# Substitutions in an antibody Fv against pyridoxamine 5'-phosphate oxidase

The target was *Streptomyces* pyridoxamine 5'-phosphate oxidase: MSPDHPQLTAAARGFLALPRTATLTTLRPDGTPHVAPVRFTFDASTGLARVATRAGARKARNVSAGGPAARVALCQADGFRWITLEGRASVEGDPVRLKEAVRRYTARYGAAPPAPPDLAVIEIAVDRVLSLNV

The starting Fv, with heavy (HC) and light (LC) chains each numbered sequentially: VH: EVQLVESGGGLVQPGGSLRLSCAASGFTSKISLTNWVRQAPGKGLEWVGQIFRVNNSSTTHYAESVKGRFTISRDDSKNSLYLQMNSLKTEDTAVYYCARFEASPEYPLYWGQGTTVTVSS VL: DIVMTQTPLSLSVTPGQPASISCKSSQSLVDESGDSQLNWVLQKPGQSPQRLIYEASNRDSGVPDRFSGSGSGTDFTLKISRVEAEDVGVYYCMQDLGVITFGQGTKLEIK

Predicted structure:
Amino acid sequence: MSPDHPQLTAAARGFLALPRTATLTTLRPDGTPHVAPVRFTFDASTGLARVATRAGARKARNVSAGGPAARVALCQADGFRWITLEGRASVEGDPVRLKEAVRRYTARYGAAPPAPPDLAVIEIAVDRVLSLNV
Amino acid sequence: EVQLVESGGGLVQPGGSLRLSCAASGFTSKISLTNWVRQAPGKGLEWVGQIFRVNNSSTTHYAESVKGRFTISRDDSKNSLYLQMNSLKTEDTAVYYCARFEASPEYPLYWGQGTTVTVSS
Amino acid sequence: DIVMTQTPLSLSVTPGQPASISCKSSQSLVDESGDSQLNWVLQKPGQSPQRLIYEASNRDSGVPDRFSGSGSGTDFTLKISRVEAEDVGVYYCMQDLGVITFGQGTKLEIK
């Protein structure tokens, strides 16, 4: 029995700990990509990435429309150094998950995320990691 | 076919209470944002409050003019939302609509037919 | 709350002629995904409101192509290229970036 998520080197975890933005790629229902900058957190112990979002935003609607099969990609880059986290995503909104997402976001970025009335979290179960120069 | 149907309106004295219902049918998404919107006679549309639902969880928000007096709740077994209106004022006289964003790619907005609340002595 | 301001508040139009309604918001309606969260809603006499336009320029299903929306950020316009008798009613701009707020409404009548 192996973990269901990729293990990261210490260098990769260090790179992902920097409070940078990433791009999130989601698929529209017609299969075309949508790409926008996001802030995110990654929990290496569980393989879970989190993106706070409005539920009404295009990225959240794209994940919701894809159902349990929705795949997304997060890419954090700094010049020629980059990591892409790929996985299945869902939109979650229960108070426990939201509180955890806010706590992790605040720890990484130094301030709470925006709190719109339809605040939700995209949870990404990372199952593939691509990287270069990290 | 999706439908929203409001009910429970009527005539009530100031200080009284009413409970409005918004019955939903034909919706399949577990993520939705439903708003209560009212329209006083001869006036424009005014947002009252909302309930944001994700699976079994929900959060609510209210306009300042109704905060503390109105409460939105849900009953999943009846596919219904409620607006409990307490301490009613004459200024609350309006047609009340429920308006629901459905979590699909175009984020369609569905409206019910409205239910009339009259608050007068 | 985001304040929405419509002009004009009423319009009287000869059938077949164009109509234009302006909406300004107190802050940008562009969300984190890059689209303006601005809707146009029509309430015909005696009816419930119904949305015509979402994300500033996208027509809902069944809305005639004589309706077009434009603008981004804080300034938006609804145009009707040729007004028909069935177009009478009150037009509202409505933002859904935050809690919903509406413009004051523009009453369109046939003269």

All structures and binding outcomes here were predicted from modeled complexes, not measured.

## HC A103L

Introduced into the starting binder, HC A103L was a predicted improvement for binding. In CDR-H3, HC Ala103 had made no consistent contact, whereas leucine reached the target's helical residues Arg61 and Ser64. Arginine has a hydrocarbon stem beneath its charged tip, so a longer nonpolar side chain probably found useful surface to cover. This mutant became the baseline.

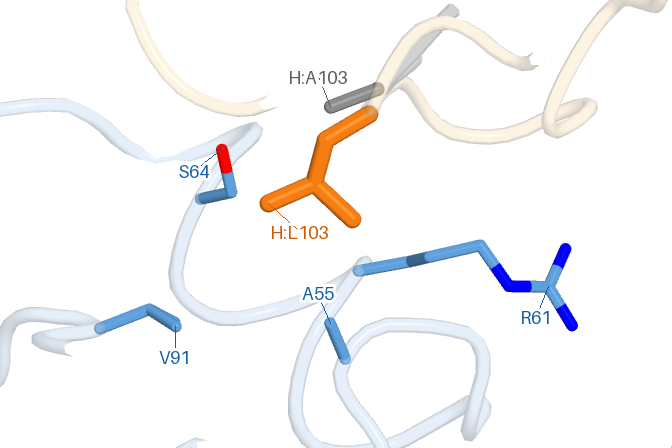
HC A103L, with the old side chain gray, the new one orange, and target Ala55, Arg61, Ser64 and Val91 blue. In every panel, a dashed line is a polar contact in that particular model; the text goes by what most predictions agree on, which may be fewer bonds.

## HC S104T

With HC S104T, the binder's predicted hold on the target was unchanged. Serine and threonine both only grazed target Arg61, leaving the added methyl group little to do. HC Leu103 picked up a contact with target Ala55, but the baseline stayed as it was.

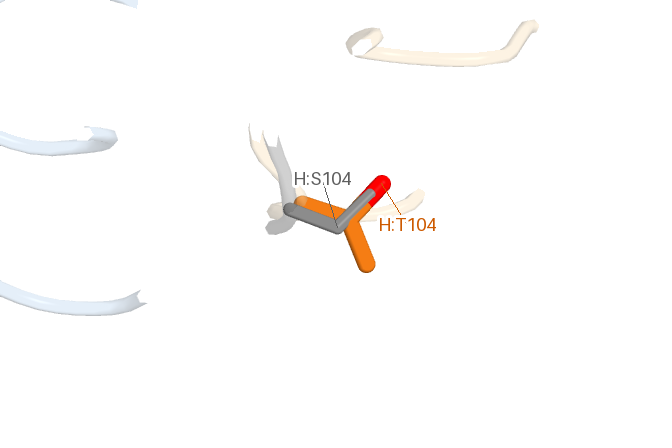
HC S104T, with no target residue near enough to draw.

## HC F52L/T59M and LC E32Q/S33T

For the HC F52L/T59M and LC E32Q/S33T mutant, the computed strength of binding shrank sharply. No reliable bound structure emerged, so only the old contacts offered clues. LC Glu32 had formed a salt bridge with target Lys59, which neutral glutamine could not reproduce. LC Ser33 had hydrogen-bonded to the backbone of target Arg58 and Lys59, and HC Phe52 had rested on target Ala55 and Asp118. The set was discarded with no single culprit identified.

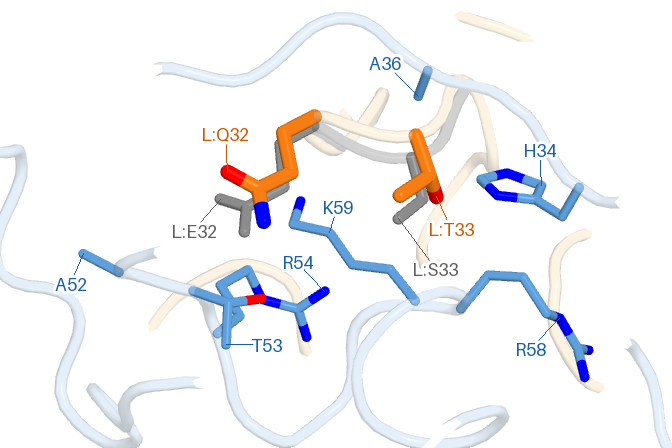
LC E32Q/S33T laid onto the baseline pose, with target His34, Ala36, Ala52, Thr53, Arg54, Arg58 and Lys59.

## HC Q50Y/L103D/Y107D and LC L97W

In the modeled complex, HC Q50Y/L103D/Y107D with LC L97W was strongly affinity-reducing and was dropped. The binder could not be placed with confidence. Aspartates might seem natural partners for target Arg61, but HC Leu103 and Tyr107 had packed against it, and short charged groups probably replaced that surface poorly. Added bulk at HC 50 and LC 97, beside target Pro117 and Arg54 respectively, may also have contributed.

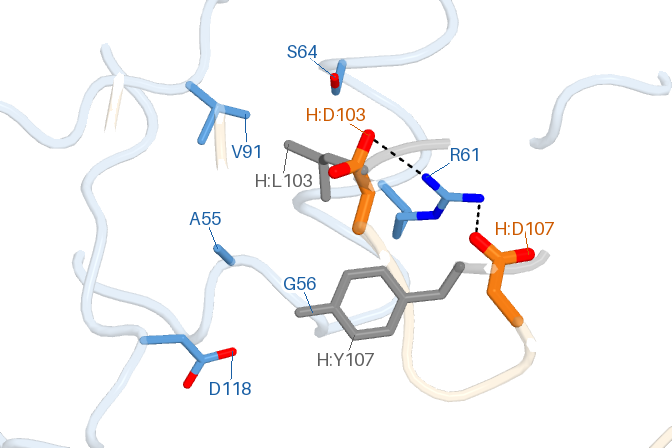
HC L103D/Y107D with target Ala55, Gly56, Arg61, Ser64, Val91 and Asp118.

## HC F52Y/T59D/Y107H and LC S33Q

Applied to the baseline, HC F52Y/T59D/Y107H with LC S33Q heavily disfavored predicted binding and was not kept. The pose was again uncertain. Glutamine may have been too long to preserve the hydrogen bonds from LC Ser33 to the target backbone, and histidine may have covered target Gly56 and Arg61 less well than HC Tyr107. Neither effect was isolated.

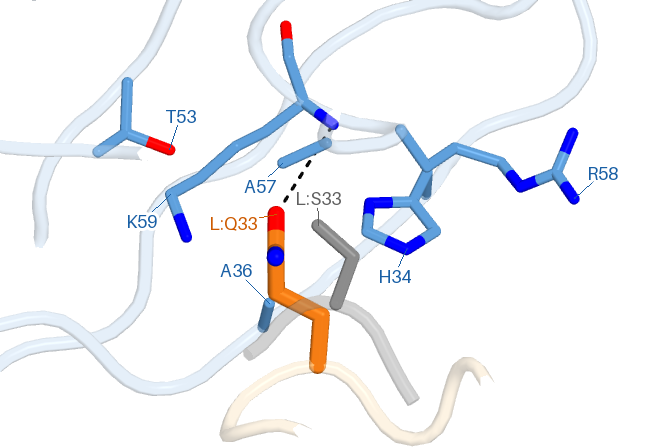
LC S33Q with target His34, Ala36, Thr53, Ala57, Arg58 and Lys59.

## HC F52L/S57G/T59Y and LC L97W

Introduced together, HC F52L/S57G/T59Y and LC L97W were a large predicted setback, and the baseline stood. Without a trustworthy pose, the explanation remained tentative. Glycine removed the HC Ser57 side chain that had touched target Asp94 and Pro95, and may have loosened CDR-H2. The new aromatic rings could also have crowded target Pro117 and Arg54.

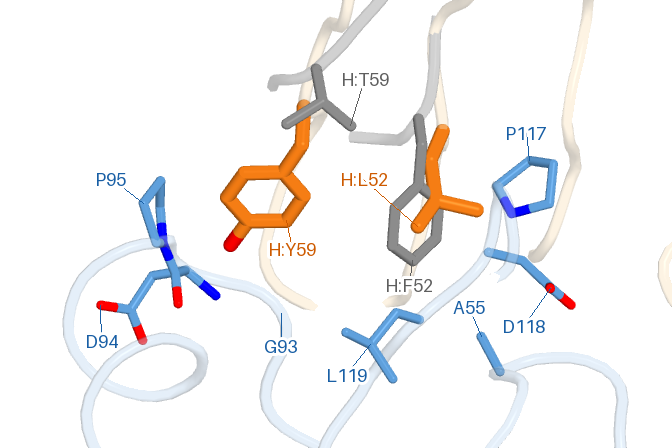
HC F52L/T59Y with target Ala55, Gly93 to Pro95, and Pro117 to Leu119.

## LC S33D/V99L

With LC S33D/V99L, the modeled hold on the target tightened. LC Asp33 kept serine's hydrogen bonds to the backbone of target Arg58 and Lys59 and added a salt bridge to Lys59. A short carboxylate suits such a site because it can accept bonds from backbone amides while pairing with a nearby positive charge.

Backbone hydrogen bonds from LC 33 to target His34 and from LC Leu97 to target Arg54 disappeared, while LC Leu99 lay against target Pro117 as valine had. Aspartate seemed the likelier contributor, though it was not tested alone. Both substitutions entered the baseline.

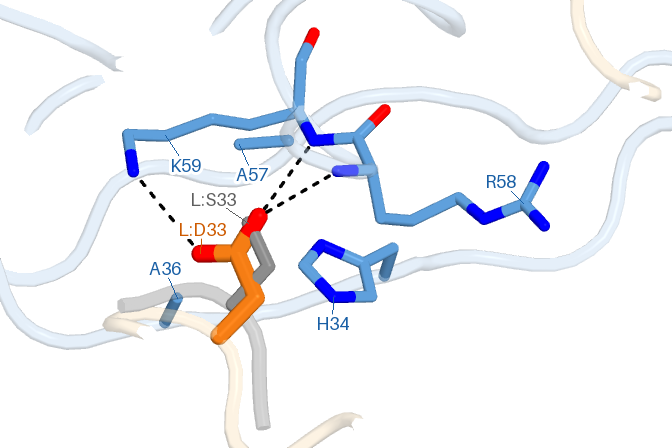
LC S33D with target His34, Ala36, Ala57, Arg58 and Lys59.

## HC S57N/E106Y

For the HC S57N/E106Y mutant, predicted binding persisted at about the same strength. HC Asn57 still met target Pro95 but no longer Asp94. HC Glu106 had only brushed target Arg61, and tyrosine found no lasting partner, so apparently little was at stake. Neither substitution was retained.

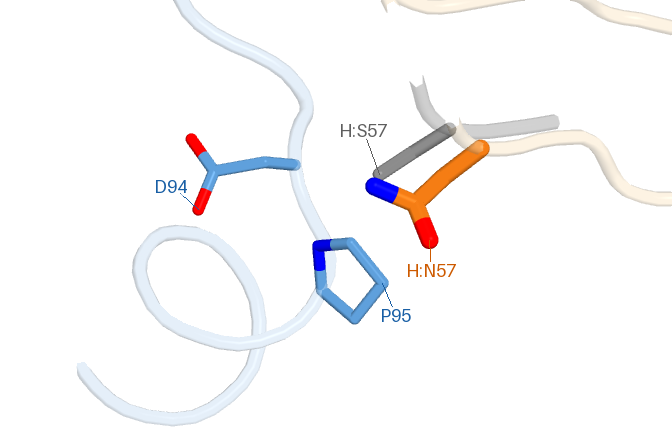
HC S57N with target Asp94 and Pro95.

## HC Y107F and LC L97N

For the bound Fv, HC Y107F with LC L97N was computed to reduce affinity and was set aside. Phenylalanine still covered target Gly56 and Arg61, and LC 97 remained at the fringe of target Arg54, so the local contacts did not explain the decline. Elsewhere, HC Ser57 lost contact with target Asp94 and LC Gln37 with target Arg54, suggesting a shift in fit.

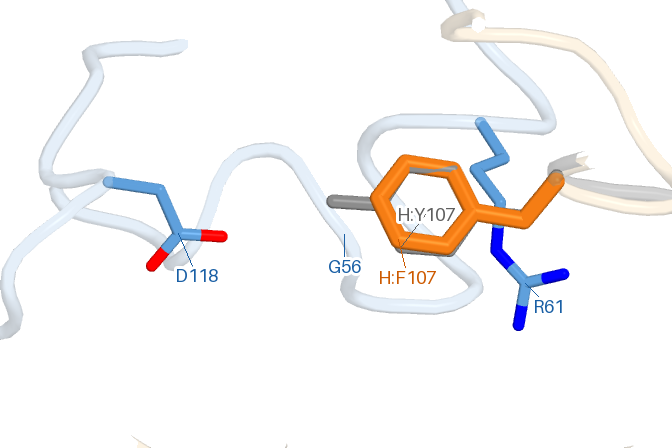
HC Y107F with target Gly56, Arg61 and Asp118.

## HC F52L/V54I

Applied to the baseline, HC F52L/V54I favored predicted binding and was carried forward. HC Val54 had touched only target Gly93, whereas the larger isoleucine lay along Val91, Glu92 and Gly93 at the end of a target strand. HC Leu52 kept its contact with target Asp118 but not Ala55.

CDR-H3 contacts also changed. HC Ser104 gained a backbone hydrogen bond to target Arg61 and HC Pro105 settled against that arginine, while HC Leu103 left target Arg61 and Ser64. Better coverage of the strand was a plausible reason for the gain. F52L had appeared in two poorly performing mutants, which showed how little a combined result says about one member.

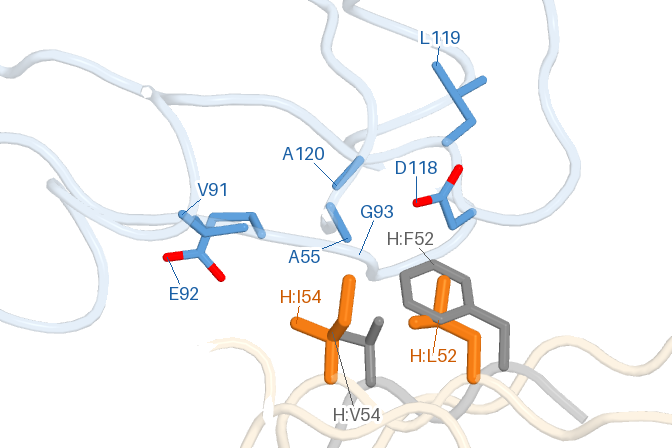
HC F52L/V54I with target Ala55, Val91 to Gly93, and Asp118 to Ala120.

## HC L33I/S104T

Introduced into this binder, HC L33I/S104T was a neutral change for predicted binding. HC Ile33 newly reached target Asp118, and HC His61 gained a hydrogen bond to the backbone of target Pro117. HC Thr104 bonded to target Arg61 through its backbone, just as serine had. The extra contacts brought no clear benefit, and the pair was not adopted.

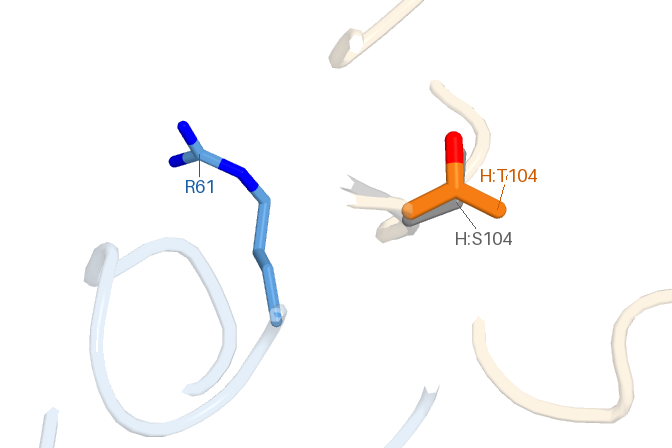
HC S104T with target Arg61.

## HC S32Y/F101L/S104T and LC D96N

With HC S32Y/F101L/S104T and LC D96N, the expected hold on the target tightened, giving a new baseline. The contacts did not readily explain why. HC 32 and 101 had no stable target contact before or after, while HC 104 and LC 96 kept their backbone hydrogen bonds to target Arg61 and Arg54, respectively.

HC Ser57 gained a hydrogen bond to the backbone of target Gly93, but HC Ile31 left target Val91 and HC Pro105 lost its bond to target Arg58. An indirect effect on loop shape was possible.

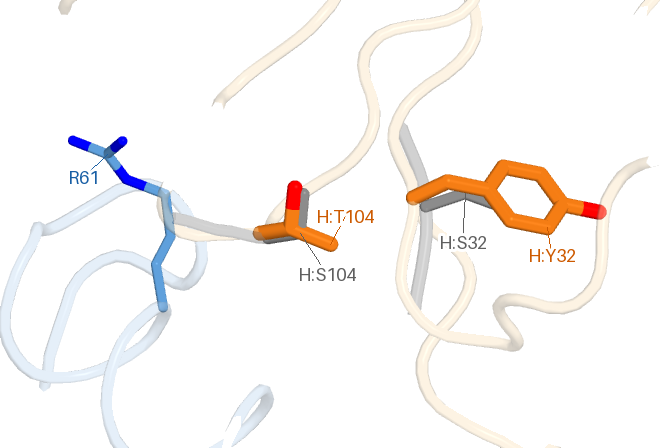
HC S32Y/S104T with target Arg61.

## HC I54N and LC E32I

For the HC I54N and LC E32I mutant, modeled binding strength fell steeply, and both substitutions were rejected. Polar HC Asn54 retained target Gly93 but gave up Val91 and Glu92. Nonpolar LC Ile32 lost glutamate's salt bridge to target Lys59 and its hydrogen bonds to target Thr53 and the Arg54 backbone. Each site apparently received the opposite of the chemistry it suited, although their shares of the loss were unknown.

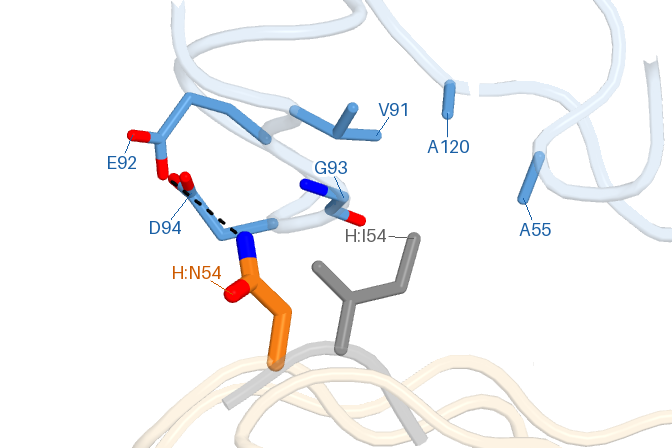
HC I54N with target Ala55, Val91 to Asp94, and Ala120.

## HC Y107D and LC E55Q

In complex with the target, HC Y107D with LC E55Q was predicted to be affinity-reducing and was not kept. LC Glu55, in CDR-L2, had formed salt bridges with target Arg58 and Arg61, and HC Tyr107 had leaned on Arg61. Neither replacement maintained a contact. Moving a negative charge to another loop thus failed to restore the pairing, probably because salt bridges depend on reach and direction.

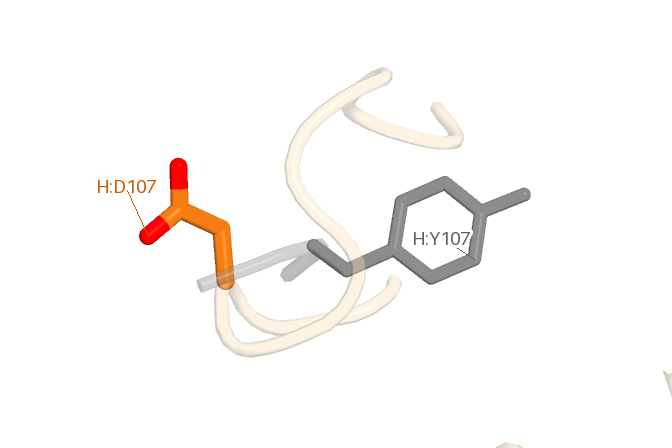
HC Y107D, with the old binder laid onto the new pose and no target residue near enough to draw.

## HC L52N and LC D33Y

Applied to the baseline, HC L52N with LC D33Y strongly disfavored computed binding and was discarded. LC Tyr33 hydrogen-bonded to target Lys59 and the Ala52 backbone, but forfeited aspartate's salt bridge and its bonds to the backbone of target Arg58 and Lys59. Neighboring LC Glu32 lost its bond to target Thr53, suggesting that the large ring disturbed the loop's fit. HC Asn52 also lost target Ala55, so either chain could have contributed.

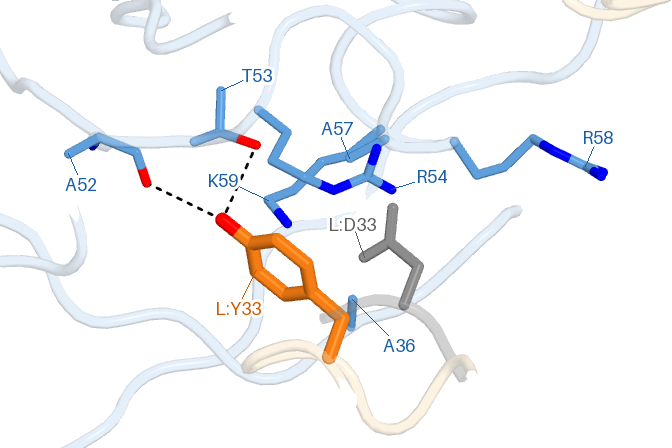
LC D33Y with target Ala36, Ala52 to Arg54, and Ala57 to Lys59.

## LC N96T

Introduced alone, LC N96T was neutral for predicted binding, leaving asparagine in the baseline. This CDR-L3 position bonded to target Arg54 through its own backbone, which presumably let threonine serve equally well.

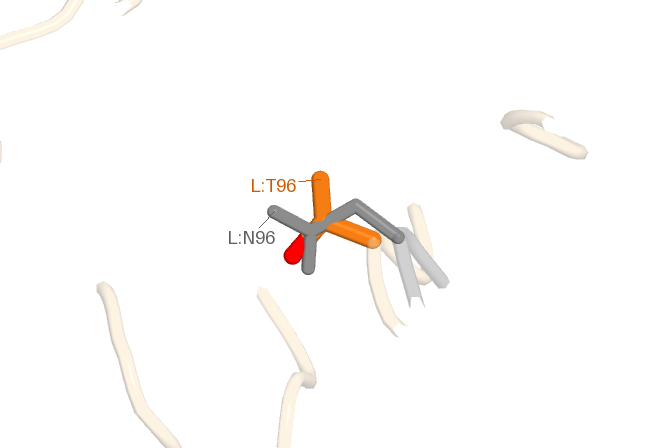
LC N96T, with no target residue near enough to draw.

## HC I54V and LC Q37E

With HC I54V and LC Q37E, the modeled hold was essentially unchanged, and the baseline was retained. Valine now spanned target Val91 to Gly93 just as isoleucine did, so that coverage did not require the larger residue. LC Glu37 turned a glancing contact with target Arg54 into a salt bridge. That arginine was already paired with LC Asp31, so another acid may have added little, or the substitutions may have offset each other.

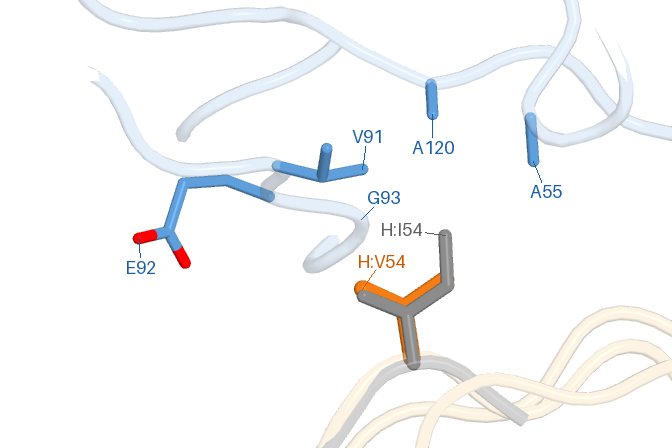
HC I54V with target Ala55, Val91 to Gly93, and Ala120.

## The resulting design and the target's preferences

The best design carried HC S32Y/F52L/V54I/F101L/A103L/S104T and LC S33D/D96N/V99L. It was predicted to bind far better than the starting Fv, with a confidently modeled interface.

Its sequence: VH: EVQLVESGGGLVQPGGSLRLSCAASGFTSKIYLTNWVRQAPGKGLEWVGQILRINNSSTTHYAESVKGRFTISRDDSKNSLYLQMNSLKTEDTAVYYCARLELTPEYPLYWGQGTTVTVSS VL: DIVMTQTPLSLSVTPGQPASISCKSSQSLVDEDGDSQLNWVLQKPGQSPQRLIYEASNRDSGVPDRFSGSGSGTDFTLKISRVEAEDVGVYYCMQNLGLITFGQGTKLEIK

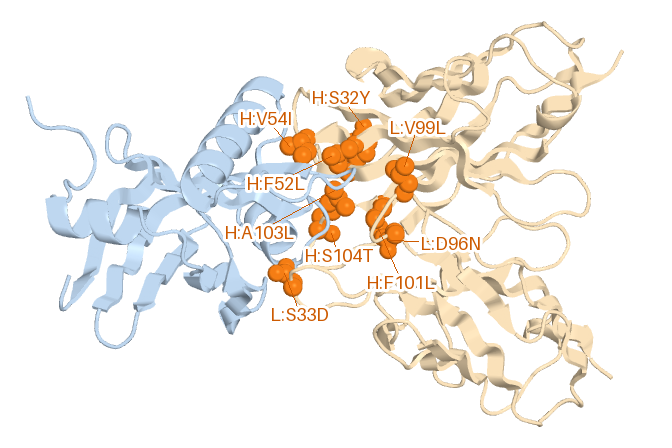
The final complex, with the target pale blue, the binder pale orange, and side chains that differ from the start as orange spheres.

The predictions favored acidic light-chain residues facing the target's basic stretch from Arg54 to Arg61. LC Asp31 paired with target Arg54, LC Glu32 and Asp33 with target Lys59, LC Asp35 with target Arg58, and LC Glu55 with target Arg58 and Arg61. The acids at LC 32 and 33 also hydrogen-bonded to the target backbone.

Around these charges, the models favored nonpolar packing: leucine at HC 52 and 103 near target Ala55, isoleucine or valine at HC 54 along target Val91 to Gly93, HC Pro105 and Tyr107 against target Arg61, and LC Leu99 on target Pro117. HC 104 and LC 96 worked through their backbones and tolerated small polar alternatives.

The predictions argued against removing the acids at LC 32, 33 or 55, placing asparagine at HC 52 or 54 or aspartate at HC 103, replacing HC Tyr107, and putting bulky rings at LC 33 or 97. Each of these cautions came from combined substitutions, so none was established for one position alone.